# Side-chain requirements for a minibinder to a Lysinibacillus integrase

The chosen site on this site-specific integrase from Lysinibacillus posed a problem of mixed chemistry. Aliphatic and aromatic side chains, which favor burial, lay close to carboxylates, which need water or polar partners. A 94-residue minibinder faced this surface with its helices 1 and 3.

Target sequence: MRTTETYNYNITHFIQYLDEFHEVNEIEDVSTVHVKKYIQHQLNLGKKATYINTVIKSLRSFYTYLVAEEYVTLNIMARTESLCDERYAHYAHPW

Starting binder sequence: DPDYYLDILERMFKRQIARLKAAAPPEGQPIIDQAEQEFEEFIEKVREAQEEEEEEDEDDEDEEPRLFTVPRLIIALFRYLRAVRRAIREYAAQ

Predicted starting complex, target first:
């Protein structure tokens, strides 16, 4: 866990984004809509597809952890393949 | 940098506390004040634990599980705030 600096960075900044932009009070209130908005926010900042893929991977691992520890009942990242579909392939190209 | 994530989480907690102070009735203010003090004590314990790990360089740190991983700290923050909101609501309902 400590050896995964990218993981810690990505989940912390996601949570910070939720706090700053969506006023989420409970971890259970986070939805796929929040994840999609965060991805778009990162793309608007000029982040590339390879970075976005690390974010998605980190969030997938985070939600596996949340479900395993029973902090949430729904794994909102279970359908991440739909989040990584043609829309993100579109943004992976230079223009 | 271990303080980087703690600083972010501490800022998040303080924002949430400010929101609670602005919205809570007068009888809730002491509950929020106590929660703020308890969080500060918790953060100090986390910082002390990180300093002990640094001072124990002779120990094999890669075999010892970390007590305060970043995902654990995030969840602790949310659960602590939930407990505070619940306590305010239950007290006000009396």
């Amino acid at each position: 866990m400590r050896t995964t600096e990218t993981y810690n960075y990505n989940i912390t900044h996601f949570i910070q984004y939720l706090d700053e932009f969506h006023e989420v009070n409970e971890i259970e209130d986070v939805s796929t809509v929040h994840v999609k908005k965060y991805i778009q926010h990162q793309l608007n900042l000029g982040k590339k597809a390879t970075y976005i893929n690390t974010v998605i991977k980190s969030l997938r691992s985070f939600y596996t952890y949340l479900v395993a520890e029973e902090y949430v009942t729904l794994n909102i990242m279970a359908r991440t393949e739909s989040l990584c579909d043609e829309r993100y392939a579109h943004y992976a190209h230079p223009w | 940098d271990p303080d980087y994530y703690l600083d972010i989480l501490e800022r998040m907690f303080k924002r949430q506390i400010a929101r609670l102070k602005a919205a809570a009735p007068p009888e809730g203010q002491p509950i929020i004040d106590q929660a703020e003090q308890e969080f500060e004590e918790f953060i100090e314990k986390v910082r002390e634990a990180q300093e002990e790990e640094e001072e124990e360089d002779e120990d094999d740190e890669d075999e010892e599980p970390r007590l305060f991983t970043v995902p654990r700290l995030i969840i602790a923050l949310f659960r602590y705030l939930r407990a505070v909101r619940r306590a305010i609501r239950e007290y006000a309902a009396q």

Structures and effects on binding were all predicted computationally, and none was measured. Each round was compared with the parent, the best design up to that point.

## The hydrophobic patch and its border

In round 1, R19K with I74D was computed to be strongly unfavorable, and the variant could not be placed reliably. In the parent, binder Ile74 rested against target Ile11 and Ile15, while binder Arg19 formed a salt bridge with target Asp19. Burying a carboxylate among isoleucines was the likelier problem, since lysine preserved the positive charge, but the swaps were not separated.

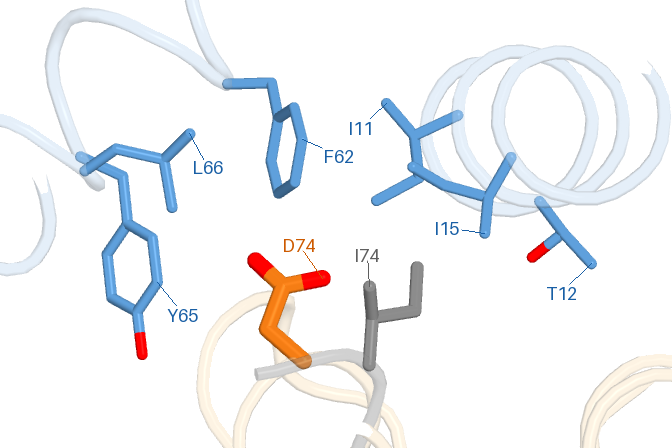
I74D, overlaid on the parent's pose near target Ile11 and Ile15, with the old side chain gray, the new one orange and target residues blue. These views use one predicted model apiece and draw its polar contacts as dashes; the description keeps to bonds found in a majority of the models.

Round 2 combined M12V and F78Y, and the variant was predicted to bind more tightly. Binder Val12 touched target Gln16 and Asp19, where methionine had touched Ile15 and Asp19. Binder Tyr78 kept phenylalanine's contacts with target Ile15, Asn25 and Ile27 but exchanged Glu26 for Tyr71. A ring with a polar tip may have suited this border, although neither swap could be credited alone. Both were carried forward.

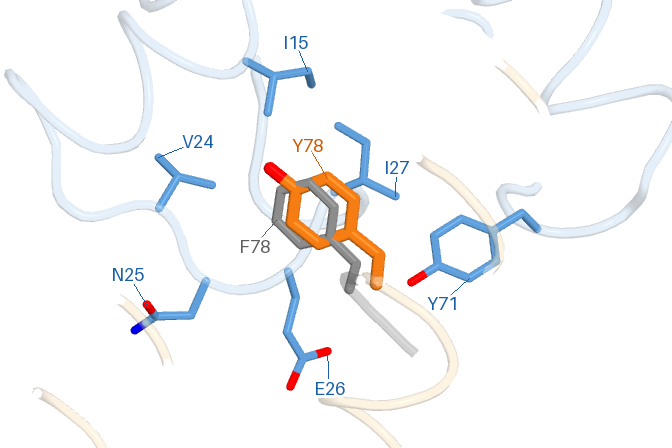
F78Y among target Ile15, Asn25, Glu26, Ile27 and Tyr71.

The swap I74L, in round 3, was expected to hurt. Binder Leu74 still met target Ile15 but lost Ile11. Because leucine and isoleucine differ only in branching, shape appeared to matter here as well as hydrophobicity.

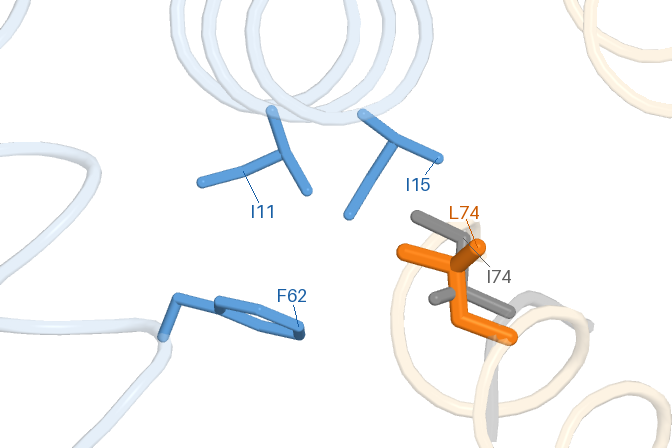
I74L beside target Ile11, Ile15 and Phe62.

The calculation favored I75M in round 4. Binder Ile75 had lain against target Tyr65, Leu66 and Tyr71, whereas methionine gave up Tyr65 and reached Ile27. Its longer, flexible chain plausibly fitted this nonpolar surface better. This variant became the parent.

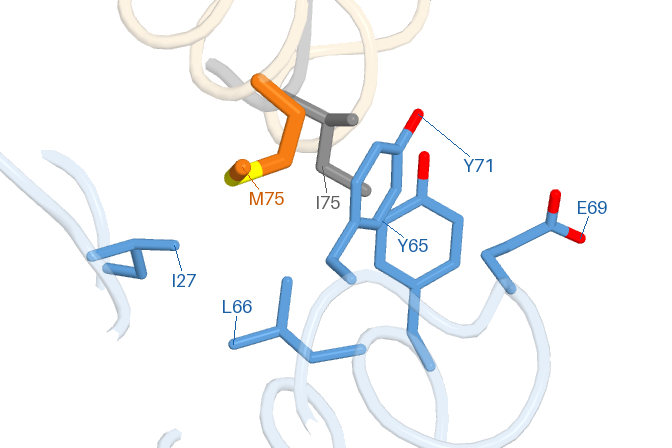
I75M with target Ile27, Tyr65, Leu66 and Tyr71.

## The Asp19 edge and the face of helix 3

Round 5 paired R15D with R19Y, which was expected to hurt severely and left no dependable binding arrangement. Both binder arginines had formed salt bridges with target Asp19, and Arg19 had also touched Glu23 and hydrogen-bonded to Asn25. Removing both cations while adding a carboxylate probably turned attraction into repulsion.

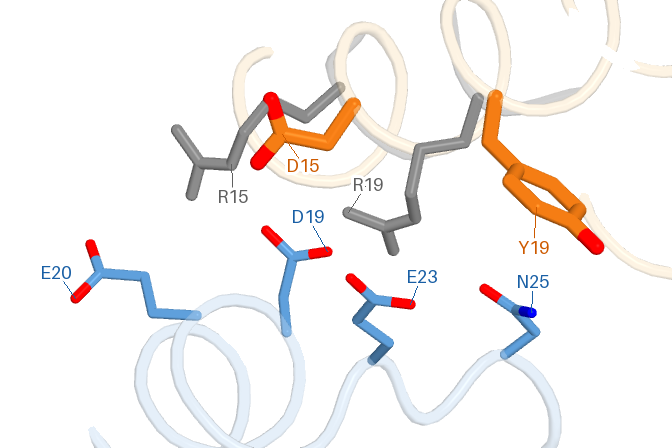
R15D and R19Y, overlaid on the parent's pose near target Asp19, Glu23 and Asn25.

In round 6, R72G was disfavored by the calculation. Arginine and glycine at this binder position both only grazed target Tyr65, so the local contacts offered no explanation. Glycine may have destabilized helix 3, and binder Leu9 also lost contact with target Thr12.

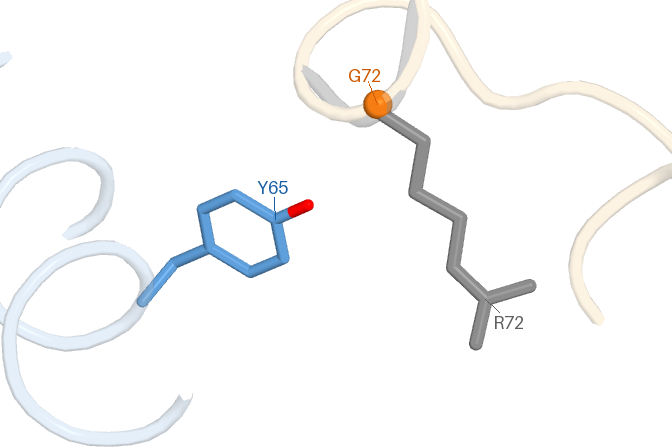
R72G next to target Tyr65.

With Y78L, the round 7 variant was predicted to bind more weakly. Binder Leu78 retained target Ile27 and gained contact with Tyr71, including a backbone hydrogen bond, but lost Ile15 and Asn25. The salt bridge from binder Arg19 to target Asp19 also disappeared. Leucine seemed too small to span the surface that the ring had covered.

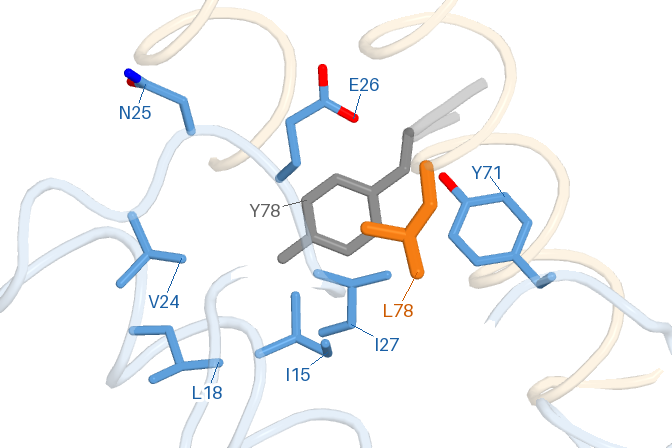
Y78L among target Ile15, Asn25, Ile27 and Tyr71.

Round 8 joined Y78L to R79A and was computed to be unfavorable. Binder Leu78 now touched only target Ile27, and Ala79 lacked the arginine's contact with target Tyr71. Since Y78L had been disfavored by itself, the cost of shortening Arg79 remained uncertain.

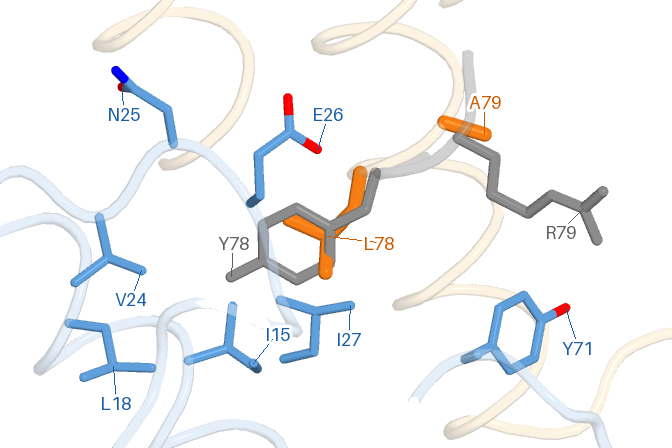
Y78L and R79A near target Ile15, Ile27 and Tyr71.

## Around the Asn25 and Glu26 loop

In round 9, Q16A was computed to be roughly neutral, and the parent was kept. Binder Gln16 had hydrogen-bonded to the backbone of target Val24. Alanine instead touched target Asn25, as did binder Leu81. Either the hydrogen bond contributed little or the new packing offset its loss.

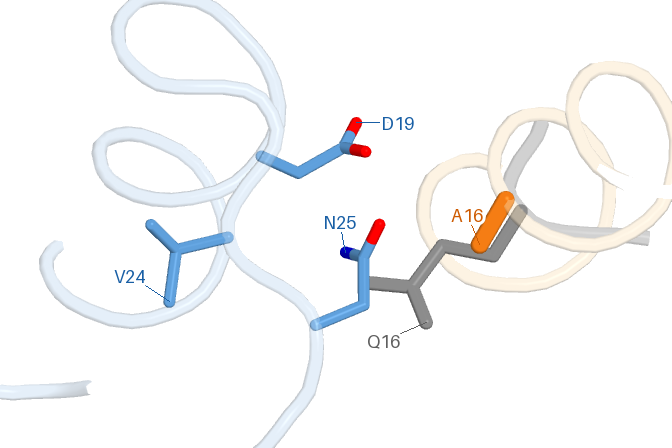
Q16A beside target Asp19, Val24 and Asn25.

R85M was expected to hurt in round 10. Binder Arg85 had supplied a hydrogen bond to the backbone of target Asn25 and a salt bridge to Glu26. Methionine lay against both residues but could replace neither bond, suggesting that this loop needed polar partners more than nonpolar cover.

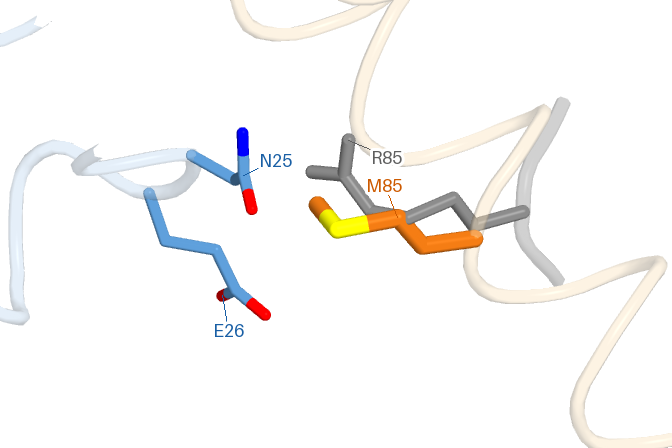
R85M against target Asn25 and Glu26.

The calculation disfavored round 11, which comprised Q16H and I74V. Binder His16 lost the backbone hydrogen bond and merely brushed target Asp19, Val24 and Asn25. Binder Val74 kept target Ile15 but lost Ile11, as did binder Pro71. The resemblance to I74L pointed toward the shorter valine, though histidine could also have contributed.

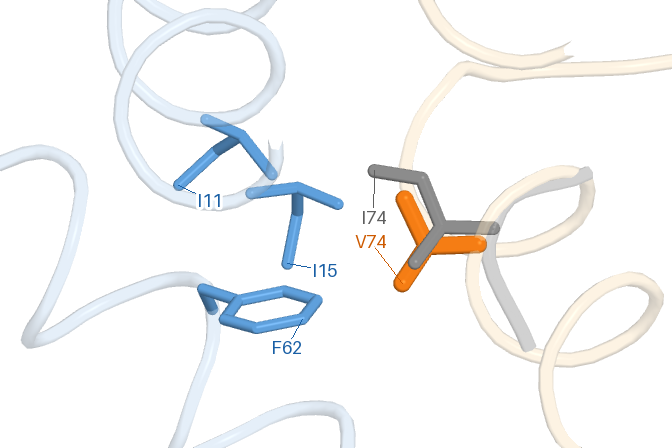
I74V near target Ile11, Ile15 and Phe62.

Round 12 tested R15K with R85M, and the variant was predicted to bind more weakly. Binder Lys15 preserved the salt bridge to target Asp19, while Met85 again lacked the bonds to target Asn25 and Glu26. R85M alone could have accounted for the direction of the result, leaving the effect of lysine unresolved.

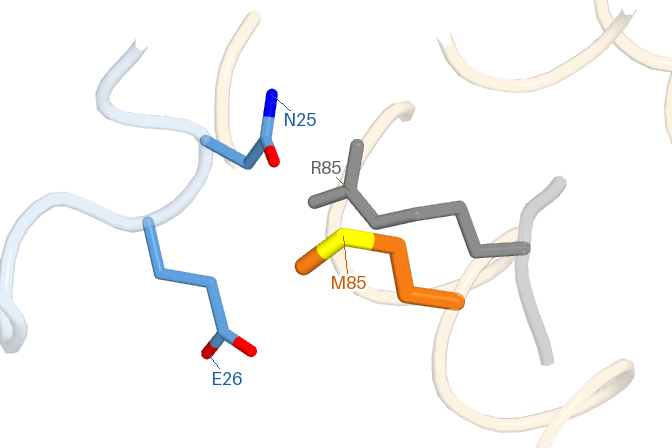
R85M, from the double swap, beside target Asn25 and Glu26.

In round 13, R85E was computed to be strongly unfavorable. Binder Glu85 lost both of arginine's bonds and brought a negative charge close to target Glu26. Repulsion would explain why this swap fared worse than neutral methionine.

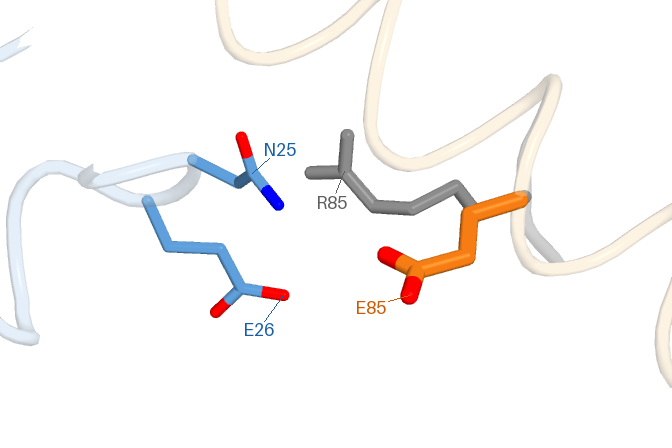
R85E facing target Asn25 and Glu26.

## Helix 1 and the flanks of the patch

The round 14 swap, I8V, was expected to make little difference and was not adopted. Like isoleucine, binder Val8 met target Thr12 and Gln16, so the extra carbon appeared dispensable against these polar neighbors.

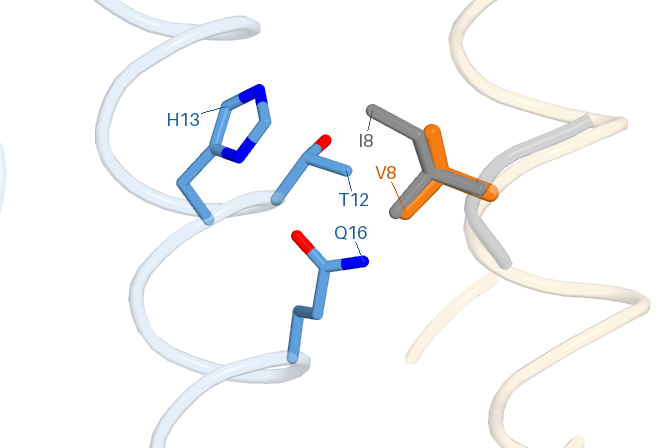
I8V with target Thr12, His13 and Gln16.

Y5K with I74K, in round 15, was heavily disfavored by the calculation, and no credible complex emerged. Binder Tyr5 had hydrogen-bonded to target Glu5 and stretched across Asn8, Tyr9 and Thr12. Lysine removed that broad ring, while binder Lys74 would have placed a charge against target Ile11 and Ile15. Either change might have sufficed.

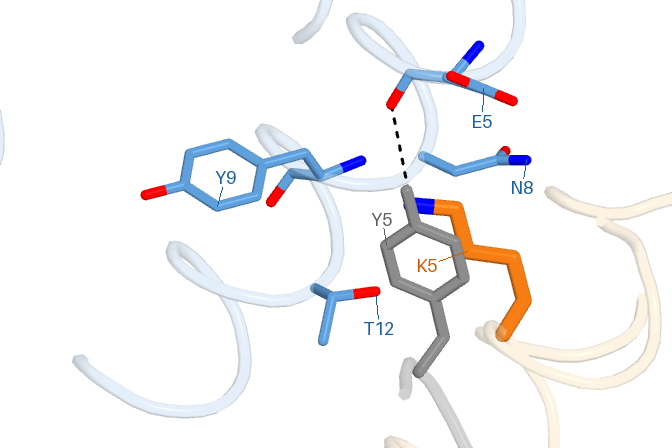
Y5K, overlaid on the parent's pose near target Glu5, Asn8, Tyr9 and Thr12.

Round 16 introduced F13L and R82Y, which together were expected to hurt. Binder Phe13 had only skimmed target Ile15, and leucine made no lasting contact. Binder Tyr82 still touched target Glu26 but lost arginine's salt bridges to Glu26 and Glu28. The missing charge was the more probable cause, although it was not tested separately.

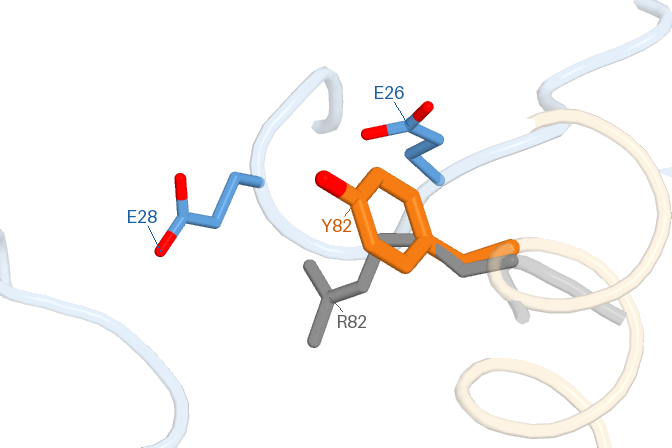
R82Y near target Glu26 and Glu28.

## The assembled interface

The best design overall came from round 4 and carried M12V, F78Y and I75M. It was predicted to bind far more tightly than the starting design, with a confidently modelled interface.

Final binder sequence: DPDYYLDILERVFKRQIARLKAAAPPEGQPIIDQAEQEFEEFIEKVREAQEEEEEEDEDDEDEEPRLFTVPRLIMALYRYLRAVRRAIREYAAQ

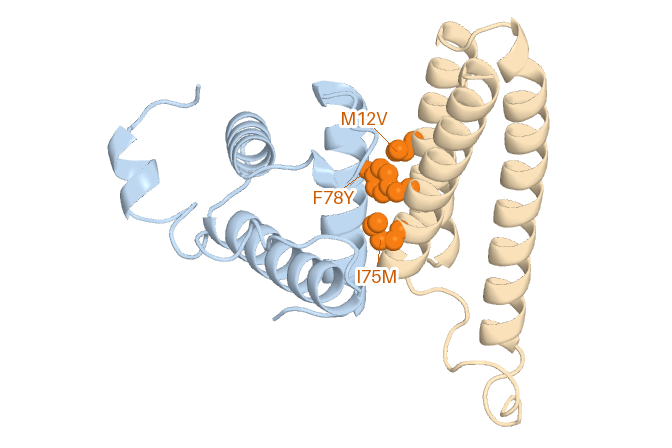
The final complex, with the target pale blue, the binder pale orange and side chains that differ from the start as orange spheres.

The predictions favored a closely fitted hydrophobic center on binder helix 3: isoleucine at 74 against target Ile11 and Ile15, methionine at 75 reaching Ile27, Leu66 and Tyr71, and an aromatic ring at 78. Binder Val70, Pro71 and Tyr4 added contacts but were never varied, and Tyr5 was changed only alongside another swap. Smaller side chains were tolerated at binder positions 8 and 16, and Val12 was retained together with Tyr78.

Around that center, the calculations favored positive charge, most clearly binder Arg85 opposite target Glu26. Paired swaps suggested the same for Arg82 near target Glu26 and Glu28, and for Arg15 and Arg19 near target Asp19. The changes to avoid, on these predictions, were charge or altered shape at binder position 74, leucine at 78, glycine at 72, and neutral or especially acidic replacements for the arginines facing the target's carboxylates.